Mutating a nanobody against an Aureimonas LuxR-type protein

The target was the HTH luxR-type domain-containing protein from Aureimonas: MDAAPNDEQRVAFTRRKVEHRKTFETFQIDEGFARKLRAFGDRYQLTMAELRLVIVLQEGRGLKAAARRIGVGYETVRTQVKSVFIKTGTKRQADVVTLLASFSES

The starting nanobody, numbered sequentially rather than by an antibody scheme, was: QVQLVESGGGSVQPGESLRLSCQASGRVFDILAMAWYRQAPGKQRELVARILNDGSTQYGDSAWGRFTISRDNTRNTVYLQMTSLNVEDTAVYYCNGAYPDPDDPFAIEDYWGRGTQVTVSS

The two are predicted to dock like this:
């Protein structure tokens, strides 16, 4: 019988699950898309902040609108979006949207 | 002008190790990430490893825990430590640097080195 995760691992896992749930409720993400987004974020090692940005970018919003929707500064979004592009191997918003759209086919 | 210069390639036997280096010059304060890609004959170029400014790393499927990327910011140099090399690792290894696109606040642009050959054969 495998050993149960230690308390530190259980707390970190629970915290990330709570963060996912809060994000998906805020953006009204259905369960199918939520599973896709979790898998996408895990595959490309995105932070929760970066994953929230991906959600807003796939809606077709510009950077300033994305900043307002997320509640952070414009320069923060500029930095985060470049990190998303680098981590996903893309160069611009349209590439990320396309990559996310095709991701669920695995 | 951005330049990325690879070194450390060569011929080795299976099971041996190599350390690749890539030194960046030009726009060195703009670098967002540095990476190693490789391309074997007849195959598409693939990511081997990437290191971002915050020190976080990504590894391609081909690395399988055998390769380690690291960075020396004082020399603007990135390293790829390759261990347990096998014939499948034979390829040209390319350094890549990711930079802000000065004309598009939503975009990045990248630059490529000329590549360094790694050959693994008995």
């Amino acid at each position: 019988m495998d050993a149960a995760p230690n308390d530190e691992q259980r707390v970190a896992f629970t915290r990330r699950k709570v963060e996912h749930r809060k994000t998906f409720e805020t953006f009204q993400i259905d369960e199918g898309f939520a599973r896709k987004l979790r898998a996408f974020g895990d595959r490309y090692q995105l932070t929760m902040a970066e994953l929230r940005l991906v959600i807003v970018l796939q809606e077709g919003r510009g950077l300033k609108a994305a900043a307002r929707r997320i509640g952070v500064g414009y320069e923060t979004v500029r930095t985060q979006v470049k990190s998303v592009f680098i981590k996903t191997g893309t160069k611009r918003q349209a590439d990320v949207v396309t990559l996310l759209a095709s991701f669920s086919e695995s | 002008q951005v330049q990325l210069v690879e070194s450390g390639g060569g011929s080795v036997q299976p099971g041996e190790s190599l350390r690749l280096s890539c030194q960046a010059s030009g726009r060195v304060f703009d670098i967002l990430a540095m990476a190693w890609y490789r391309q074997a004959p007849g195959k598409q170029r693939e990511l081997v490893a990437r290191i971002l400014n915050d020190g976080s790393t990504q590894y391609g499927d081909s690395a399988w825990g055998r390769f380690t990327i690291s960075r020396d910011n004082t020399r603007n140099t990135v390293y790829l430590q390759m261990t347990s090399l096998n014939v499948e690792d034979t390829a040209v290894y390319y350094c890549n640097g990711a930079y802000p696109d000065p004309d598009d606040p939503f975009a990045i642009e990248d630059y490529w080195g000329r590549g360094t050959q790694v050959t693994v054969s008995s």

All structures and changes in binding were computed, with none measured experimentally.

Leu32Val+Ala33Gly+Phe106Tyr was predicted to impair binding severely. The nanobody's Leu32 and Ala33, in CDR1, had rested against target Ile86, and its CDR3 Phe106 against target Leu63. Smaller CDR1 side chains may have left Ile86 poorly covered, but no reliable complex emerged to check this.

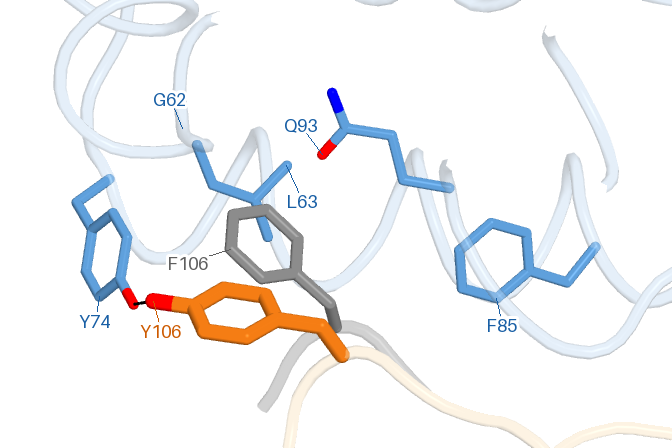
Phe106Tyr near target Leu63, Tyr74 and Phe85, with the old side chain gray, the new one orange and target residues blue. Only one of the repeated predictions is pictured each time, with dashes for its possible hydrogen bonds; a bond that most other predictions lack is treated as absent in the text.

Ala33Val+Ala98Ser was also computed to be strongly unfavorable, and its pose was uncertain. Both alanines had touched target Ile86, where a branched valine might be crowded and a polar serine poorly matched.

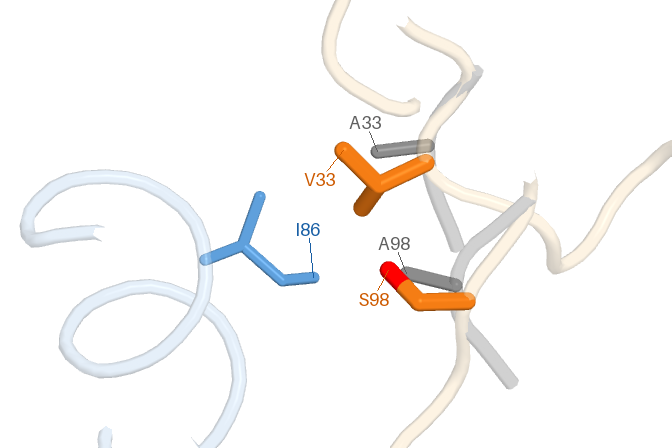
Ala33Val+Ala98Ser by target Ile86, overlaid on the earlier pose.

For Leu52Lys+Ile108Trp, the prediction was greatly impaired binding, with no trustworthy pose. Leu52, in CDR2, had contacted target Ile86 and Lys87, so lysine risked charge repulsion. Ile108, in CDR3, had nestled against target Lys82, Phe85 and Lys91, perhaps too snugly for tryptophan.

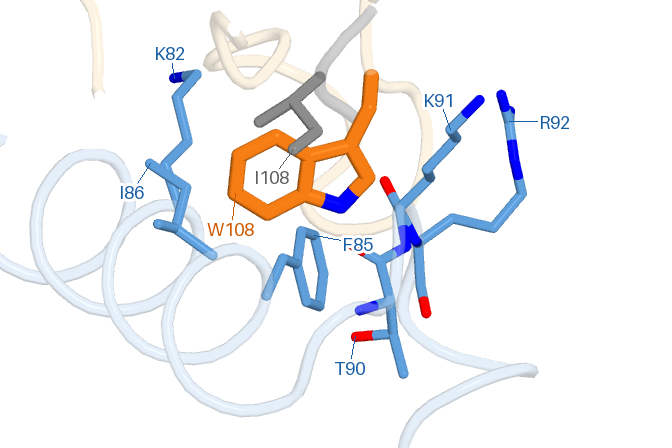
Ile108Trp by target Lys82, Phe85 and Lys91, overlaid on the earlier pose.

Leu52Phe+Asp110Pro was predicted to improve binding greatly and replaced the starting design as the reference. Phe52 kept leucine's contacts with target Ile86 and Lys87, plausibly covering them more fully. Pro110 traded a salt bridge with target Lys91 for packing. Nanobody Tyr59 gained a backbone hydrogen bond to target Gln45, while Gln58 lost its bond to the target's Lys87 backbone. Neither mutation was tested alone.

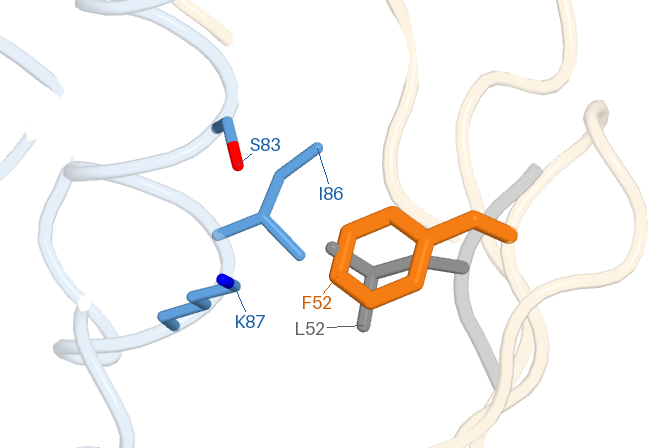
Leu52Phe beside target Ser83, Ile86 and Lys87.

Phe106Asp was computed to be favorable and was carried forward. In the reference, the ring had lain against target Leu63, Tyr74 and Arg78. Aspartate kept the Leu63 contact and formed a salt bridge with Arg78. Nanobody Asp101 and Asp104 also paired with target Arg92, which Ala107 now touched. This basic patch apparently suited a negative charge better than a ring.

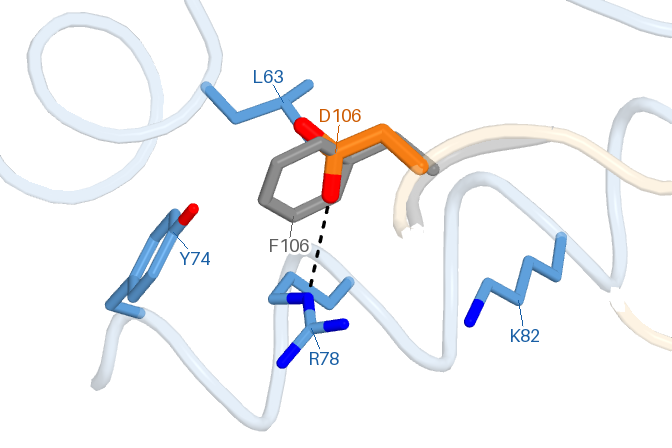
Phe106Asp among target Leu63, Tyr74, Arg78 and Lys82.

Tyr59Lys+Ala107Gln+Pro110Tyr was predicted to improve binding and became the reference. Lys59 kept the backbone bond to target Gln45, and Gln107 still touched target Arg92. Where proline had only met target Lys91, Tyr110 lay along Gly89, Thr90 and Lys91 and hydrogen-bonded to the Phe85 and Thr90 backbones. That made it a plausible, though unisolated, contributor.

Elsewhere, nanobody Gln58 regained its bond to target Lys87, and Asp106 added a salt bridge to target Lys82. The bridges to target Arg92 disappeared, as did a backbone bond from nanobody Pro105 to target Arg78.

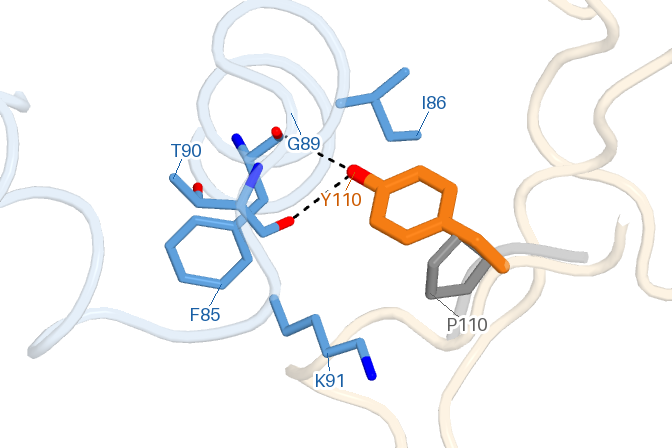
Pro110Tyr by target Phe85, Gly89, Thr90 and Lys91.

Leu32Phe+Phe52Trp+Ile108Val came out as highly unfavorable in the computation. Phe32 newly reached target Lys82 and Trp52 reached Ser83, but Val108 let go of Lys82. Nanobody Ala33 lost target Ile86, and Gln58 lost its bonds to the target's Tyr44 and Lys87 backbones. The larger rings may have pushed these neighbors away.

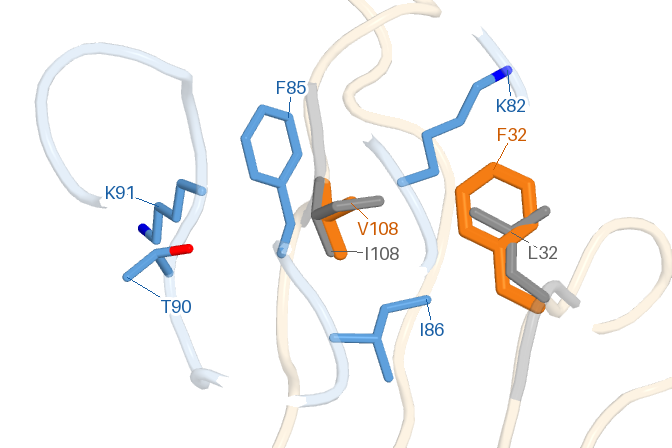
Leu32Phe and Ile108Val near target Lys82, Phe85 and Ile86.

Gln58Asn+Gln107Tyr+Tyr110Arg was predicted to impair binding sharply. Asn58, probably too short to bond with the target's Tyr44 and Lys87 backbones, just leaned on Gln45. Tyr107 still met target Arg92. Arg110 preserved tyrosine's hydrogen bonds but stopped packing against target Thr90 and Lys91. The nanobody also lost Asp106's bridge to target Lys82 and Ile108's contact with Ile86.

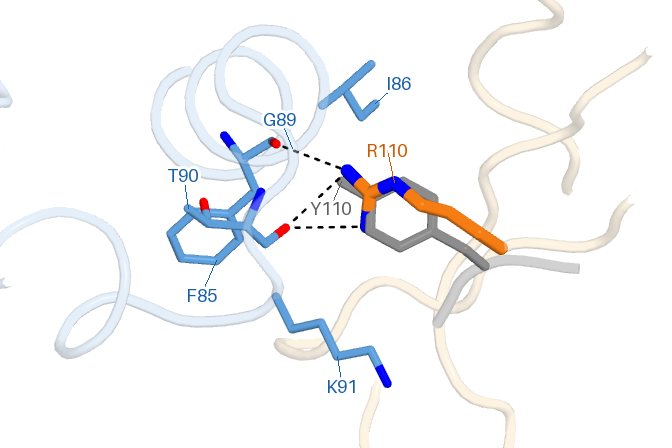
Tyr110Arg by target Phe85, Gly89, Thr90 and Lys91.

Pro105Asp+Gln107Gly+Ile108Val was computed to be unfavorable. Where proline had only grazed the target, Asp105 made backbone hydrogen bonds with Arg78 and Lys82 and a salt bridge with Arg78. Val108 kept isoleucine's partners. However, Gly107 gave up target Arg92, and Asp106 lost its bridge to target Lys82. Replacing proline and adding glycine may also have made CDR3 too flexible.

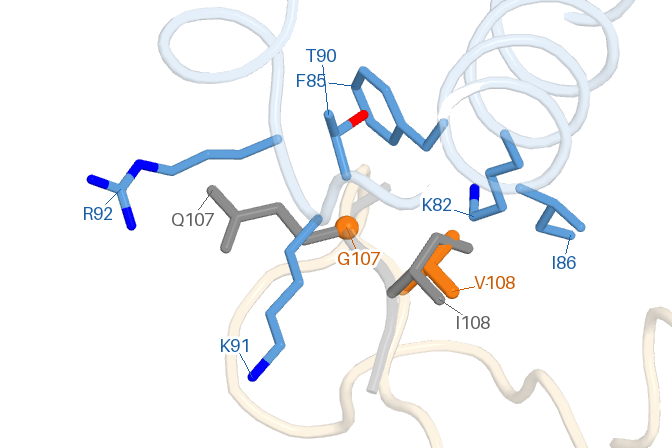
Gln107Gly and Ile108Val near target Lys82, Phe85, Lys91 and Arg92.

With Arg50Ser+Phe52Tyr+Tyr110Phe, predicted binding was badly impaired and the pose unresolved. Arg50, in CDR2, had packed against target Ile86 and hydrogen-bonded to its backbone, probably beyond serine's reach. Tyr52 added a hydroxyl at a largely nonpolar contact, while Phe110 lacked the one that likely bonded to the target backbone.

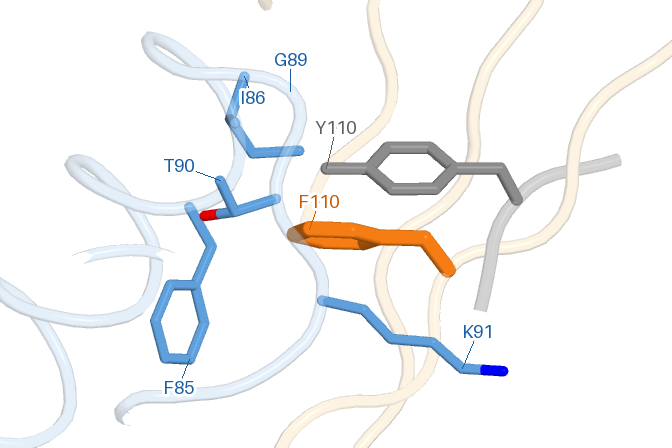
Tyr110Phe near target Phe85, Gly89 and Thr90.

A large impairment of binding was predicted for Phe52Lys+Tyr110Gln. Lys52 hydrogen-bonded to target Ser83, but gave up the ring's packing and put a positive charge near target Lys87. Gln110 held on to target Gly89 and the Thr90 backbone while losing Phe85 and Lys91. Nanobody Pro105 gained a backbone bond to target Lys82, but Asp106 lost its bridge there.

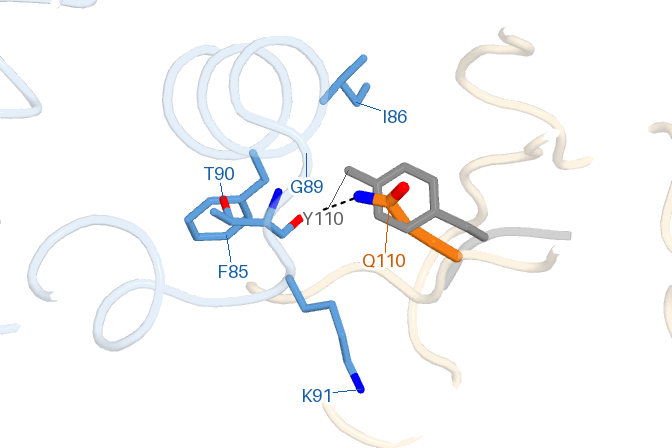
Tyr110Gln beside target Phe85, Gly89, Thr90 and Lys91.

Arg50Ala+Phe52Val+Pro105Lys was computed to be very unfavorable and yielded no dependable complex. Shortening both CDR2 side chains presumably uncovered target Ile86, and Lys105 risked repulsion from target Arg78 and Lys82.

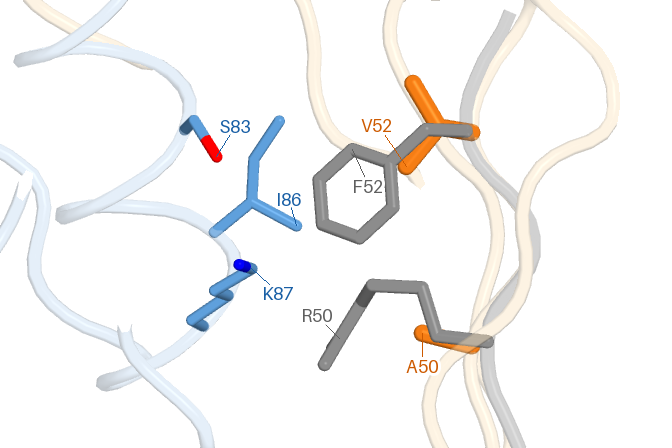
Arg50Ala and Phe52Val by target Ser83, Ile86 and Lys87.

Leu32Gly+Asp106Lys was predicted to impair binding heavily, leaving the pose in doubt. Glycine removed a side chain that had touched target Ile86. Lysine reversed the charge that had paired with target Arg78 and Lys82, likely turning attraction into repulsion.

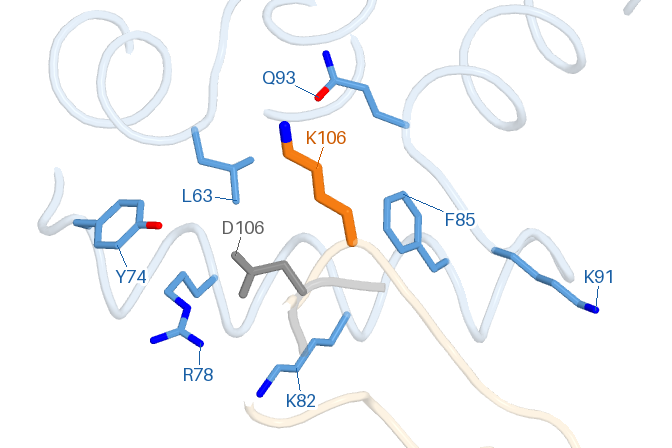
Asp106Lys near target Leu63, Arg78 and Lys82.

The computed effect of Ala33Ser+Asp106Gly was strongly unfavorable. Ser33 only brushed target Ile86, and nanobody Arg50 lost its bond to that residue's backbone. Gly106 forfeited the contact with target Leu63 and the bridges to Arg78 and Lys82, so both patches seemed to loosen.

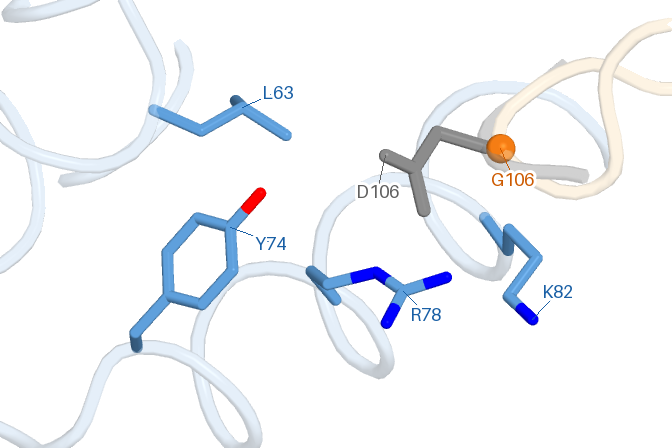
Asp106Gly near target Leu63, Arg78 and Lys82.

Phe52Val+Asp106Asn+Tyr110Asp was predicted to impair binding markedly, and no convincing pose was found. Valine offered less surface to target Ile86 and Lys87, and asparagine had no charge for target Arg78 and Lys82. Asp110 restored the starting residue, but probably could not span the target's Gly89 to Lys91 loop as tyrosine had.

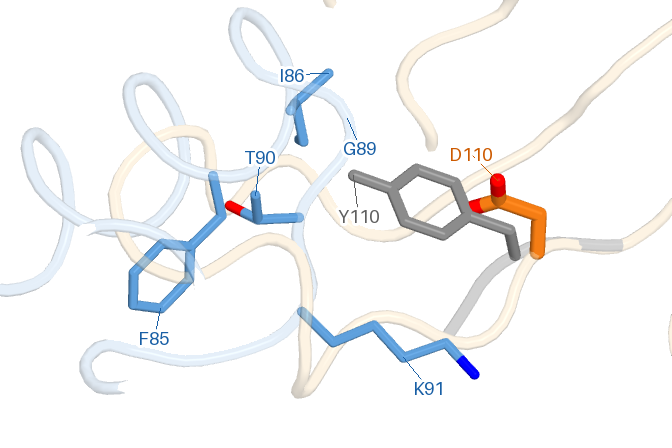
Tyr110Asp by target Gly89, Thr90 and Lys91, overlaid on the earlier pose.

Ala33Glu alone was computed to be highly unfavorable, with no reliable pose. Alanine had sat directly against target Ile86, where a long, charged side chain probably found neither room nor enough water.

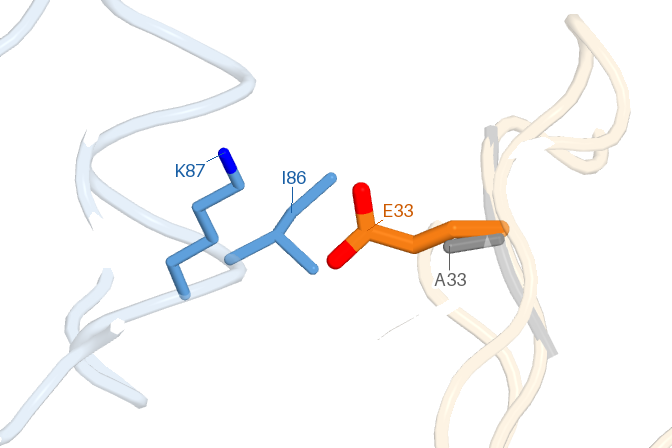
Ala33Glu by target Ile86 and Lys87, overlaid on the earlier pose.

The best design overall carried Leu52Phe+Tyr59Lys+Phe106Asp+Ala107Gln+Pro110Tyr. It had a confidently modelled interface and was predicted to bind far better than the starting nanobody: QVQLVESGGGSVQPGESLRLSCQASGRVFDILAMAWYRQAPGKQRELVARIFNDGSTQKGDSAWGRFTISRDNTRNTVYLQMTSLNVEDTAVYYCNGAYPDPDDPDQIEYYWGRGTQVTVSS

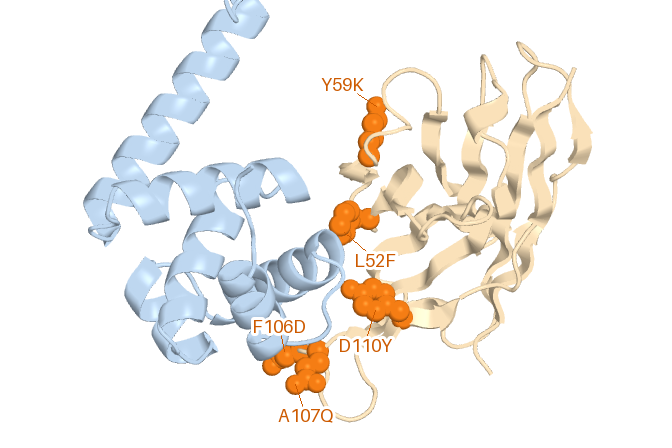
The final complex, with the target pale blue, the nanobody pale orange and side chains differing from the start as orange spheres.

The predictions favored enclosing target Ile86 with nanobody Leu32, Ala33, Phe52, Ala98 and Ile108, with Arg50 bonding to its backbone. Around that core, they favored Asp106 facing target Arg78 and Lys82, Gln58 reaching the target's Tyr44 and Lys87 backbones, and Tyr110 supplying both a ring and hydrogen bonds along the Gly89 to Lys91 loop. Main-chain bonds from nanobody residues 59 and 108 to target Gln45 and Lys91 completed the interface.

The predictions argued against charge at nanobody position 33, lysine facing the target's basic residues, shorter side chains at 50 and 58, and further resizing of the residues around target Ile86. Only Phe106Asp and Ala33Glu were tested singly, so the other preferences remained inferences from combined mutations.